A binder for this site has to cover hydrophobic side chains while satisfying the charged and polar groups that lie among them. The target, a DUF1902 domain-containing protein from Nitrobacteraceae, presents a helix of mixed greasy and acidic residues, a strand bearing arginine and histidine, and adjoining loops. The binder is a nanobody of 122 residues. All structures and binding outcomes here come from computation, not measurement.

Target sequence: MTINHPNAKSIWTTIEIDKDGVETVLVVETDLELNAAAPAFDVAKVDALIEAAMKGFATSGGTIDRVHLVPVR

Starting nanobody: QVQLVESGGGLVQPGGSLRLSCAASGREEELDGIAAMAWFRQAPGQGLEAVATIDWNGNPLYYADSVKGRFTISRDNSKNTLYLQMNSLRAEDTAVYYCAALIYDGGLSYYWGQGTLVTVSS

Predicted starting complex, target first:
């Protein structure tokens, strides 16, 4: 899986299991502001990152139940 | 877990209108954590495209250039329902439309529904 986006710093899939079932989660580590109340938050940039991540994953033929964005450490 | 169910898709002629709806349900703490809601779409042979995003207060944050002036995002907070009013529809608007919710959960997660098909054809 390849994602070509400047704000996608790390990308991986993980499986989350809870009492309601199994989810396949695409995790994207990003330097974008993720707090919607913060002045630097830019939803258009966040939406574009999601588009790129989903487009890259769709090329691999798999399915994703959600995308989880986390800040760079 | 938040569940999103889209409705309102169908077949419409160019120049026509449709109104999409999305009902959000789940645990109260998850619904209270929704920071924004959005519509995305995927046309045949295309990648996912963000269409419009609205904040928790009902203020639109974003429209794609391709839909500005034709589509209006809105929400009814009392019903946890998201709407997309689509006017002046064109063939290029043909896509599966997905409702999405942005939720704080230690990061920011996008959840989406199964989609509703909109076909714009003569």
């Amino acid at each position: 899986m390849t994602i070509n986006h400047p704000n996608a710093k790390s990308i991986w899939t993980t499986i989350e299991i809870d009492k309601d079932g199994v989810e396949t989660v695409l995790v994207v580590e990003t330097d974008l502001e993720l707090n919607a109340a913060a002045p630097a938050f830019d939803v258009a940039k966040v939406d574009a990152l999601i588009e790129a991540a989903m487009k890259g994953f769709a090329t691999s033929g798999g399915t994703i139940d959600r995308v989880h964005l986390v800040p760079v450490r | 877990q938040v569940q999103l169910v889209e409705s309102g898709g169908g077949l419409v002629q160019p120049g026509g209108s449709l109104r999409l709806s999305c009902a959000a349900s789940g645990r109260e703490e998850e619904l209270d954590g929704i920071a924004a809601m959005a519509w995305f779409r995927q046309a045949p042979g295309q990648g996912l495209e963000a269409v419009a995003t609205i904040d928790w207060n009902g203020n639109p944050l974003y429209y794609a250039d391709s839909v500005k002036g034709r589509f209006t995002i809105s929400r009814d907070n009392s019903k946890n329902t998201l709407y997309l009013q689509m006017n002046s529809l064109r063939a290029e608007d043909t896509a599966v439309y997905y409702c999405a919710a942005l939720i704080y959960d230690g990061g920011l997660s996008y959840y989406w529904g199964q989609g509703t098909l909109v076909t714009v054809s003569s």

Numbering is sequential along each chain and follows no antibody scheme. In the starting model, binder CDR3 residues L108 and Y110 pair backbone to backbone with target strand residues L69 and V67, while CDR2 and part of the framework lie against the helix. Each candidate is made from, and compared with, the parent sequence, meaning the best design so far.

Following G107S, the complex shows impaired predicted binding. The CDR3 glycine only grazes target H68 and L69, and with serine there the nanobody cannot be placed reliably. Glycine may ease a turn in the loop, but the contacts do not establish a cause. The swap is dropped.

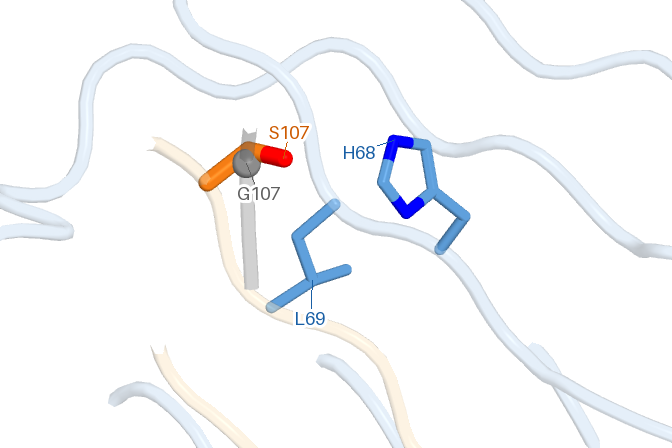
G107S beside target H68 and L69, with the old side chain in gray, the new one in orange and target residues in blue. Each close-up shows one of several predicted models, with close polar atoms joined by dashes; the discussion ignores those that don't recur across predictions.

Binding-wise, the S109V variant is predicted to be impaired. This CDR3 serine rests against target R66 and hydrogen-bonds to target H68, whereas the valine variant has no dependable bound model. Losing the hydroxyl and adding a branched hydrocarbon plausibly suits these polar neighbours poorly. Serine stays.

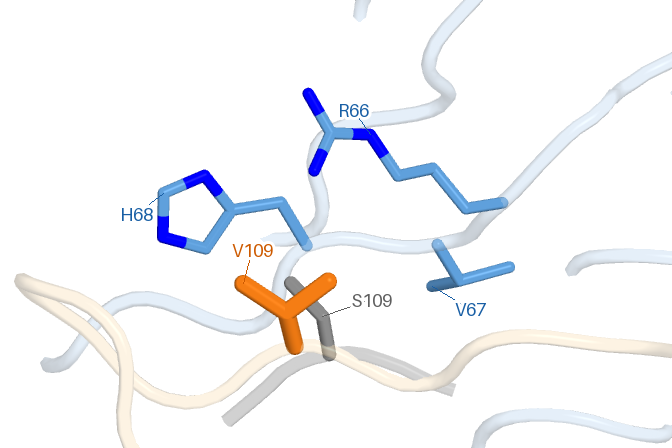
S109V with target R66, V67 and H68.

If L61Y is introduced into the binder, binding is expected to weaken. The CDR2 leucine makes a hydrophobic contact with V43 on the target helix. A longer, rigid ring may fit there less easily, although the variant's placement is too uncertain to show this. Leucine is retained.

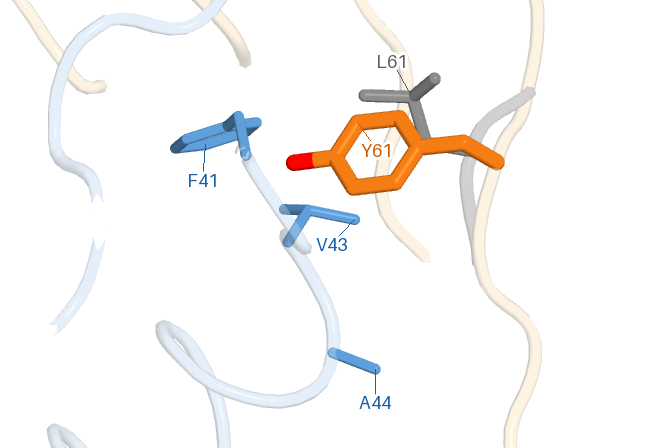
L61Y, laid onto the earlier design's pose, near target F41, V43 and A44.

Basically, D105F pushes predicted binding downward. The CDR3 aspartate hydrogen-bonds to target H68, which a phenylalanine side chain cannot do. No trustworthy arrangement emerges for the variant, so it is unclear whether the missing carboxylate or the added ring is responsible. The parent sequence stands.

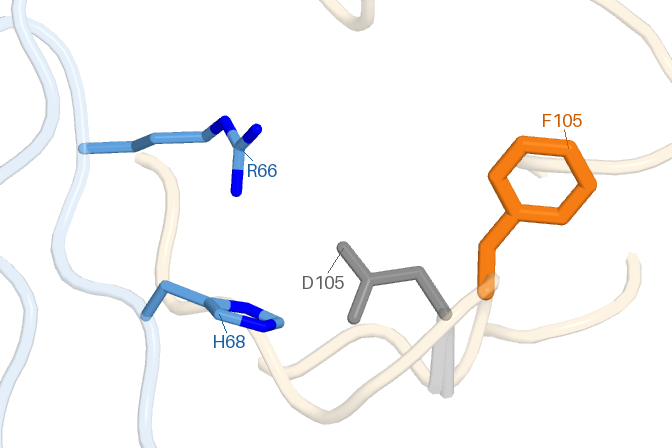
D105F next to target R66 and H68.

Computed affinity after Y104H+L108F stands below that of the parent sequence. In CDR3, Y104 lies against target N35 and A36 and hydrogen-bonds to the A36 backbone, while binder L108 pairs with the backbone of target L69. The variant's contacts cannot be read with confidence, and neither swap can be blamed alone. Both are discarded.

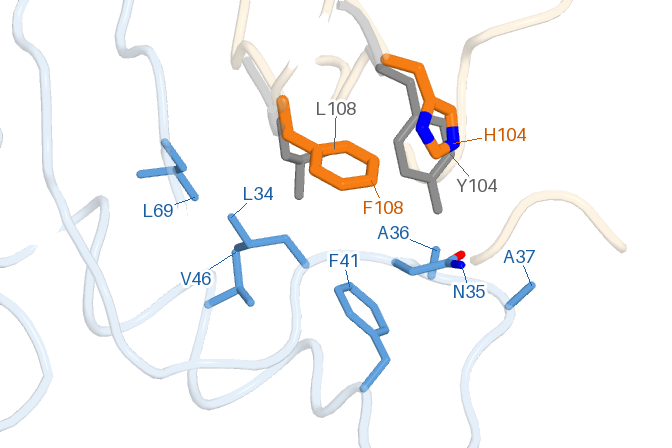
Y104H+L108F among target L34, N35, A36, F41 and L69.

With Y111Q, the binder is predicted to hold the target more firmly. Both residues at this CDR3 position lean on target R66, so that contact alone does not explain the gain. Elsewhere, binder Y62 replaces L61 against target V43, and binder Y104 gives up its contacts with target A36 and meets target L34. The slimmer glutamine may let the interface settle differently. Y111Q is carried forward.

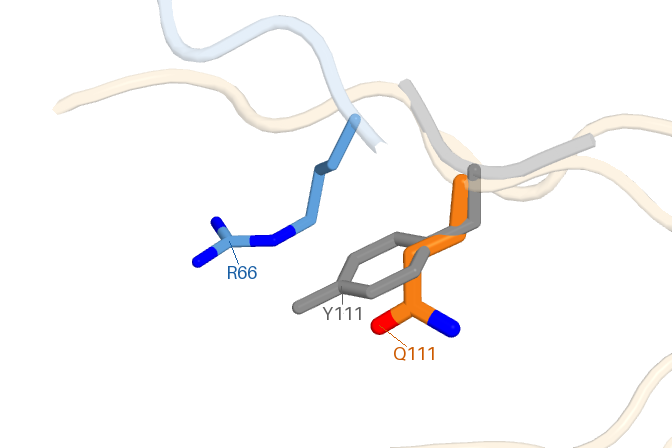
Y111Q alongside target R66.

Following Y62W, the modelled complex shows impaired binding. The CDR2 tyrosine covers target V43 and A44. Tryptophan keeps these contacts and adds packing and a hydrogen bond with target D47. In CDR3, however, Y104 loses its packing against target L34 and N35, and L108 its packing against target L69, even as new polar contacts form. The bigger ring may gain locally at the expense of fit elsewhere, and it is not kept.

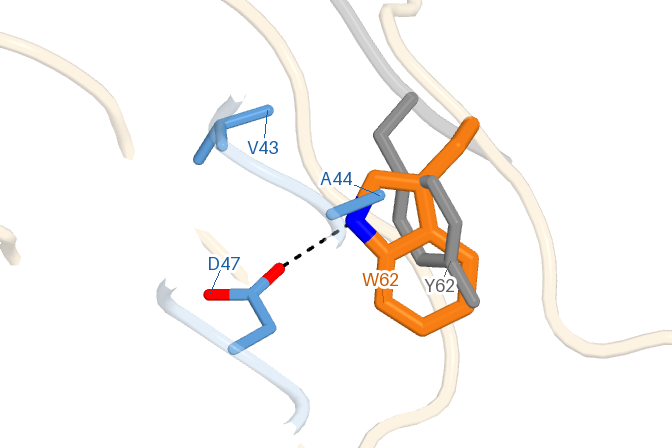
Y62W against target V43, A44 and D47.

Binding-wise, the Y104Q variant is improved in the prediction. Where tyrosine rests on target L34 and N35, glutamine hydrogen-bonds to the backbone of target L34 and A36. A flexible amide seems well matched to the exposed peptide groups of this loop. Binder D105 also gains a salt bridge with target R66, and binder L108 reaches target F41, though binder Y110 leaves target V46. Y104Q joins Y111Q in the parent sequence.

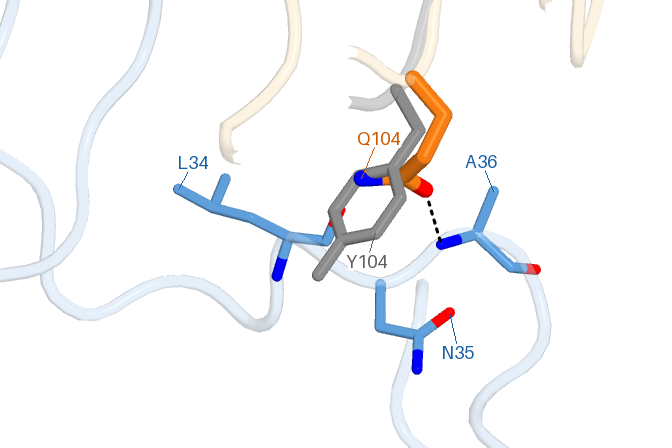
Y104Q at target L34, N35 and A36.

If T53R is introduced, predicted binding weakens sharply. The CDR2 threonine touches target V43 and hydrogen-bonds to target D47. Arginine still touches V43 and forms a salt bridge with D47, but framework F40 loses target I50, and framework A50 loses both its packing with target D47 and its backbone hydrogen bond to target E51. The long side chain probably props the framework away from the helix despite the matching charge. Threonine stays.

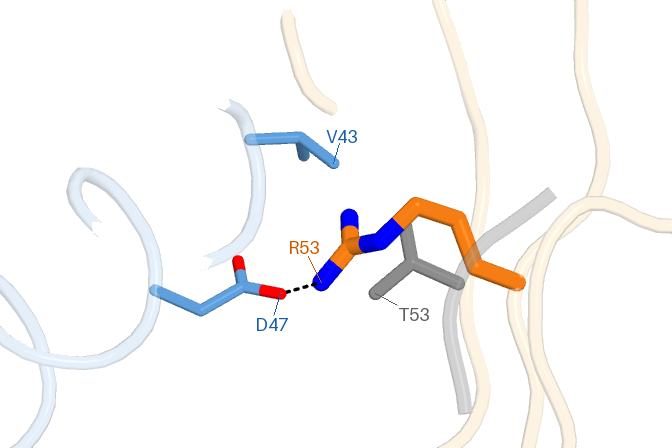
T53R facing target V43 and D47.

Basically, Q104R+Q111Y moves computed binding downward. Arginine at 104 gives up the hydrogen bonds to the target loop and finds no lasting partner, while tyrosine at 111 keeps contact with target R66 and adds a hydrogen bond to it. Binder R27 gains a salt bridge with target D20 but approaches the like charge of target K19, and binder L108 and S109 lose contacts. The result agrees with the earlier gains from each glutamine, without showing how the cost divides. Both glutamines remain.

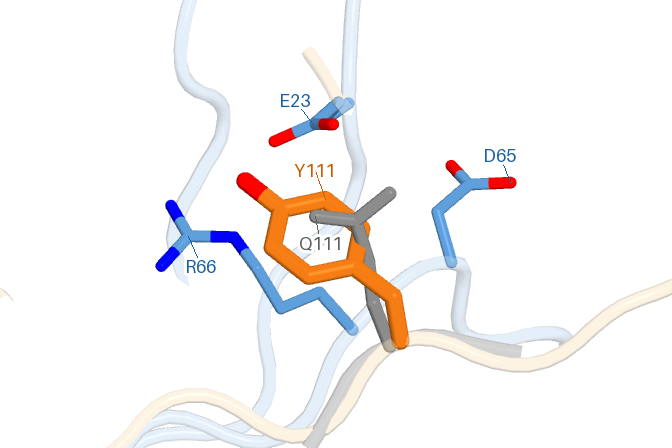
The Q111Y swap with target E23, D65 and R66.

Predicted affinity after S109R stands far below that of the parent sequence. Serine here hydrogen-bonds to target R66 and H68, and the arginine variant yields no credible docked arrangement. Crowding and a positive charge next to R66 are both plausible causes. Taken with S109V, this suggests a preference for a small polar residue, and serine is kept.

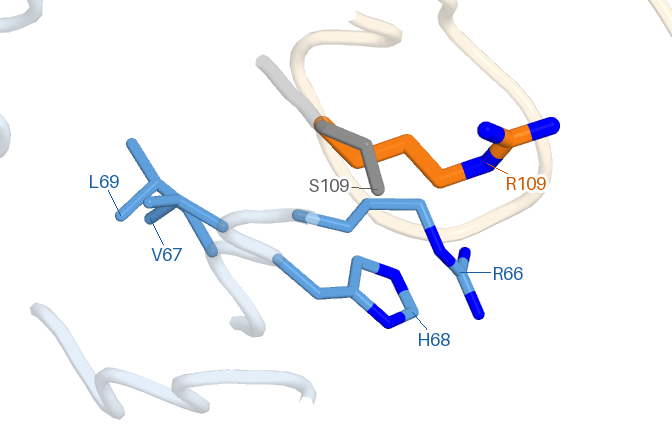
S109R along target R66, V67, H68 and L69.

With D105Y, the binder is expected to hold the target about as firmly. The salt bridge to target R66 disappears, and tyrosine makes no persistent contact. Binder L108 gains a backbone hydrogen bond to target H68 while slipping off target F41 and V46. The salt bridge thus looks dispensable in this background. Why phenylalanine fares worse in the starting sequence is not evident from the contacts. The parent sequence keeps aspartate.

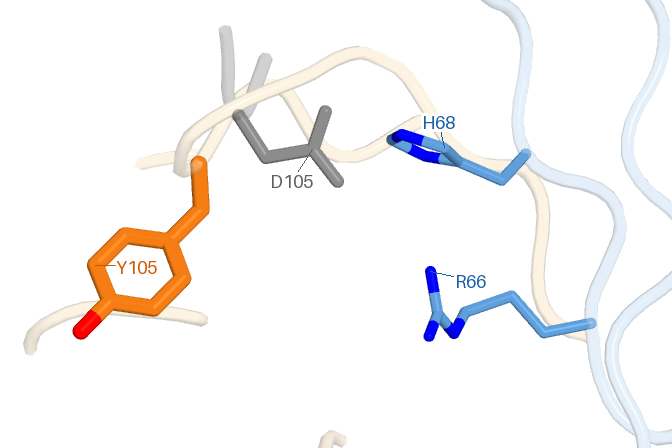
D105Y near target R66 and H68.

Following G107V, the complex shows essentially unchanged predicted binding. Valine settles against target H68, which glycine only brushes, and binder S109 also gains packing there. In exchange, target R66 loses its salt bridge with binder D105 and its hydrogen bond with binder S109. The gains and losses may cancel, and the swap is not adopted.

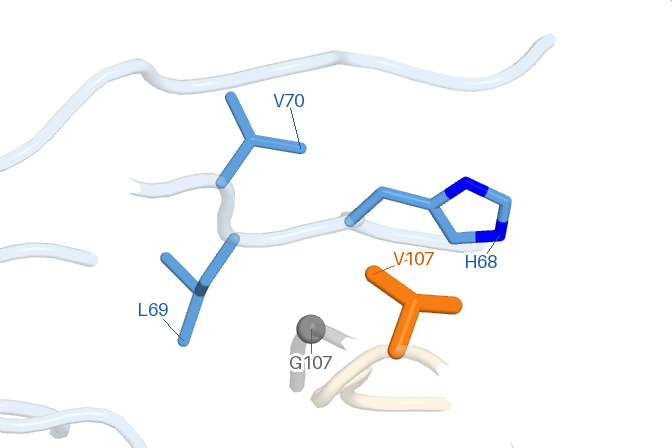
G107V beside target H68, L69 and V70.

Binding-wise, the L61I+L102I variant is predicted to be greatly improved. Isoleucine at 61 meets target V43 just as leucine does. In CDR3, L102 only skims target F41 and V43, and I102 has no consistent target contact, so direct contacts do not explain the gain. Further off, CDR1 R27 forms a salt bridge with target D20, binder E30 comes near that same acid, and binder Y62 regains target V43. Some helix contacts are lost, including the hydrogen bond from binder T53 to target D47. This candidate cannot separate the swaps, and both are carried forward.

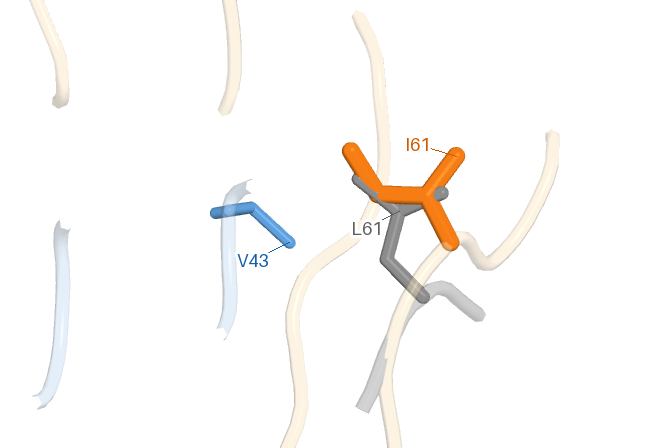
The L61I swap against target V43.

If L108W is introduced, binding is expected to weaken greatly. Leucine nestles against target L34 and F41 while its backbone pairs with target L69. The tryptophan variant cannot be positioned with any certainty. An indole is probably too large to occupy this hydrophobic spot while preserving the strand pairing, a reading consistent with the earlier candidate containing L108F. Leucine stays.

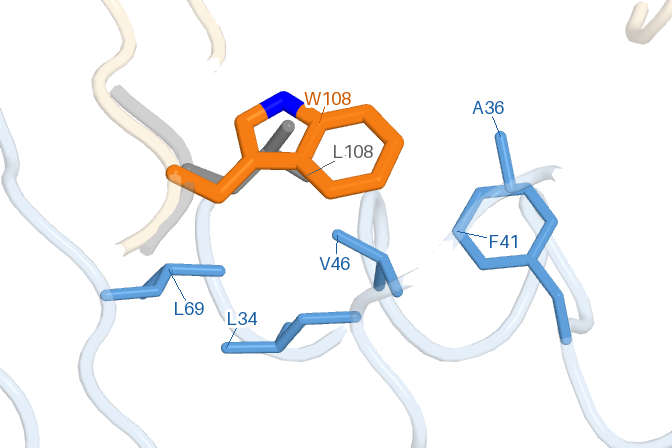
L108W among target L34, A36, F41, V46 and L69.

Basically, G107V on the current parent sequence pushes predicted binding steeply downward. Valine again turns a glancing approach into packing against target H68, and binder L108 and Y110 gain packing with target L69. However, CDR1 loses its contacts with target D20, and binder Y62 leaves target V43. A swap that is neutral before L61I+L102I is costly after it, perhaps because the loop now has less freedom to adjust. Glycine is retained.

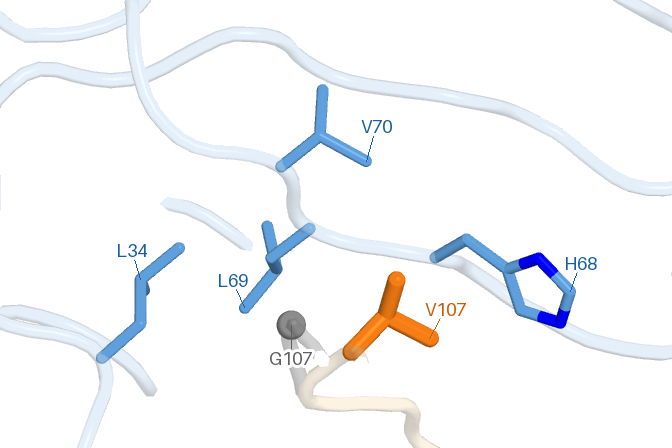
G107V with target L34, H68, L69 and V70.

Modelled affinity after G107R stands far below that of the parent sequence. Unlike glycine, arginine both packs against and hydrogen-bonds to target H68, and binder Q1 picks up target R66. Yet the salt bridge from binder R27 to target D20 is again lost, as is the contact of binder F40 with target D47. A side chain here may shift how the whole nanobody sits. The swap is dropped.

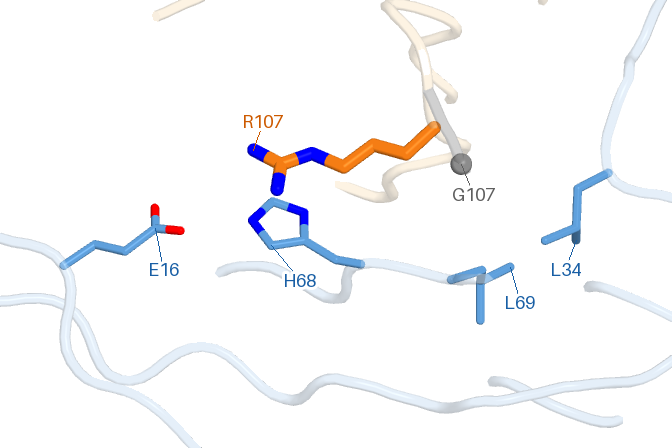
G107R near target E16, L34, H68 and L69.

With I61L, the binder holds the target about as firmly in the prediction. Either isomer contacts target V43. Binder F40 regains target I50 and binder T53 its hydrogen bond to target D47, while binder Y62 loses V43. Because this reversal leaves I102 in place, it points to L102I as the main source of the earlier large gain, possibly through the shape of CDR3. The parent sequence keeps I61.

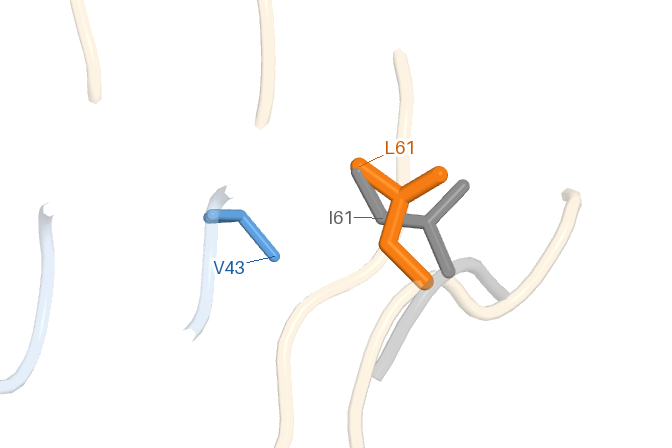
I61L next to target V43.

Following Q104Y, the complex shows impaired computed binding. Tyrosine lies on target N35 and A36 and keeps a hydrogen bond to the A36 backbone, but lacks glutamine's bond to the backbone of target L34. The preference for glutamine therefore recurs in a different background, suggesting that backbone hydrogen bonding is worth more here than aromatic packing. Glutamine stays.

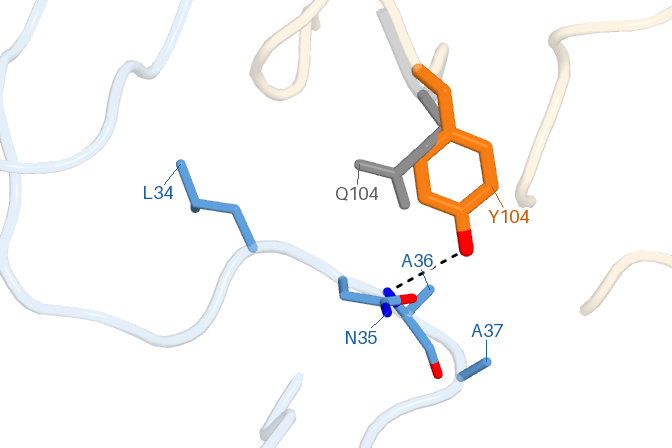
Q104Y at target L34, N35, A36 and A37.

The best design overall carries L61I+L102I+Y104Q+Y111Q. It is predicted to bind far better than the starting nanobody, and its interface is modelled with confidence.

Final sequence: QVQLVESGGGLVQPGGSLRLSCAASGREEELDGIAAMAWFRQAPGQGLEAVATIDWNGNPIYYADSVKGRFTISRDNSKNTLYLQMNSLRAEDTAVYYCAAIIQDGGLSYQWGQGTLVTVSS

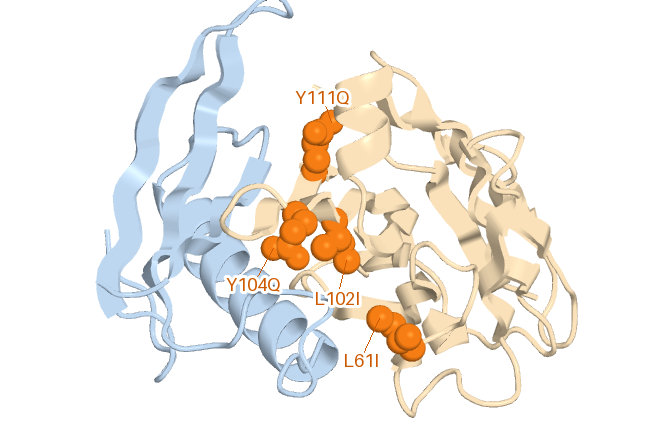
The whole final complex, with the target in pale blue, the binder in pale orange and side chains that differ from the start as orange spheres.

The predictions favor a binder whose CDR3 runs along the target strand, with the backbones of binder L108 and Y110 bonded to target L69 and V67. Around that pairing they prefer glycine at 107, leucine at 108 for target L34 and F41, and a small hydroxyl side chain at 109 beside target R66 and H68. Glutamine is preferred to tyrosine both at 104, where it bonds to the target loop backbone, and at 111. Isoleucine at 102 appears to help indirectly, while the charge at 105 seems optional in at least one background.

On the target helix, the favored binder has leucine or isoleucine at 61, tyrosine at 62 and a compact threonine at 53, gathered around target V43 and A44. Binder F40, L48, A50, Y110 and W112 cover the stretch from target V46 to M54, although no swap tests them. The predictions argue against arginine at 53, 107 or 109, larger rings at 61, 62 or 108, and added side chains at 107, which are neutral at best. A new local hydrogen bond or salt bridge can come with weaker predicted binding, so each swap is best judged across the whole interface and in the sequence that will carry it.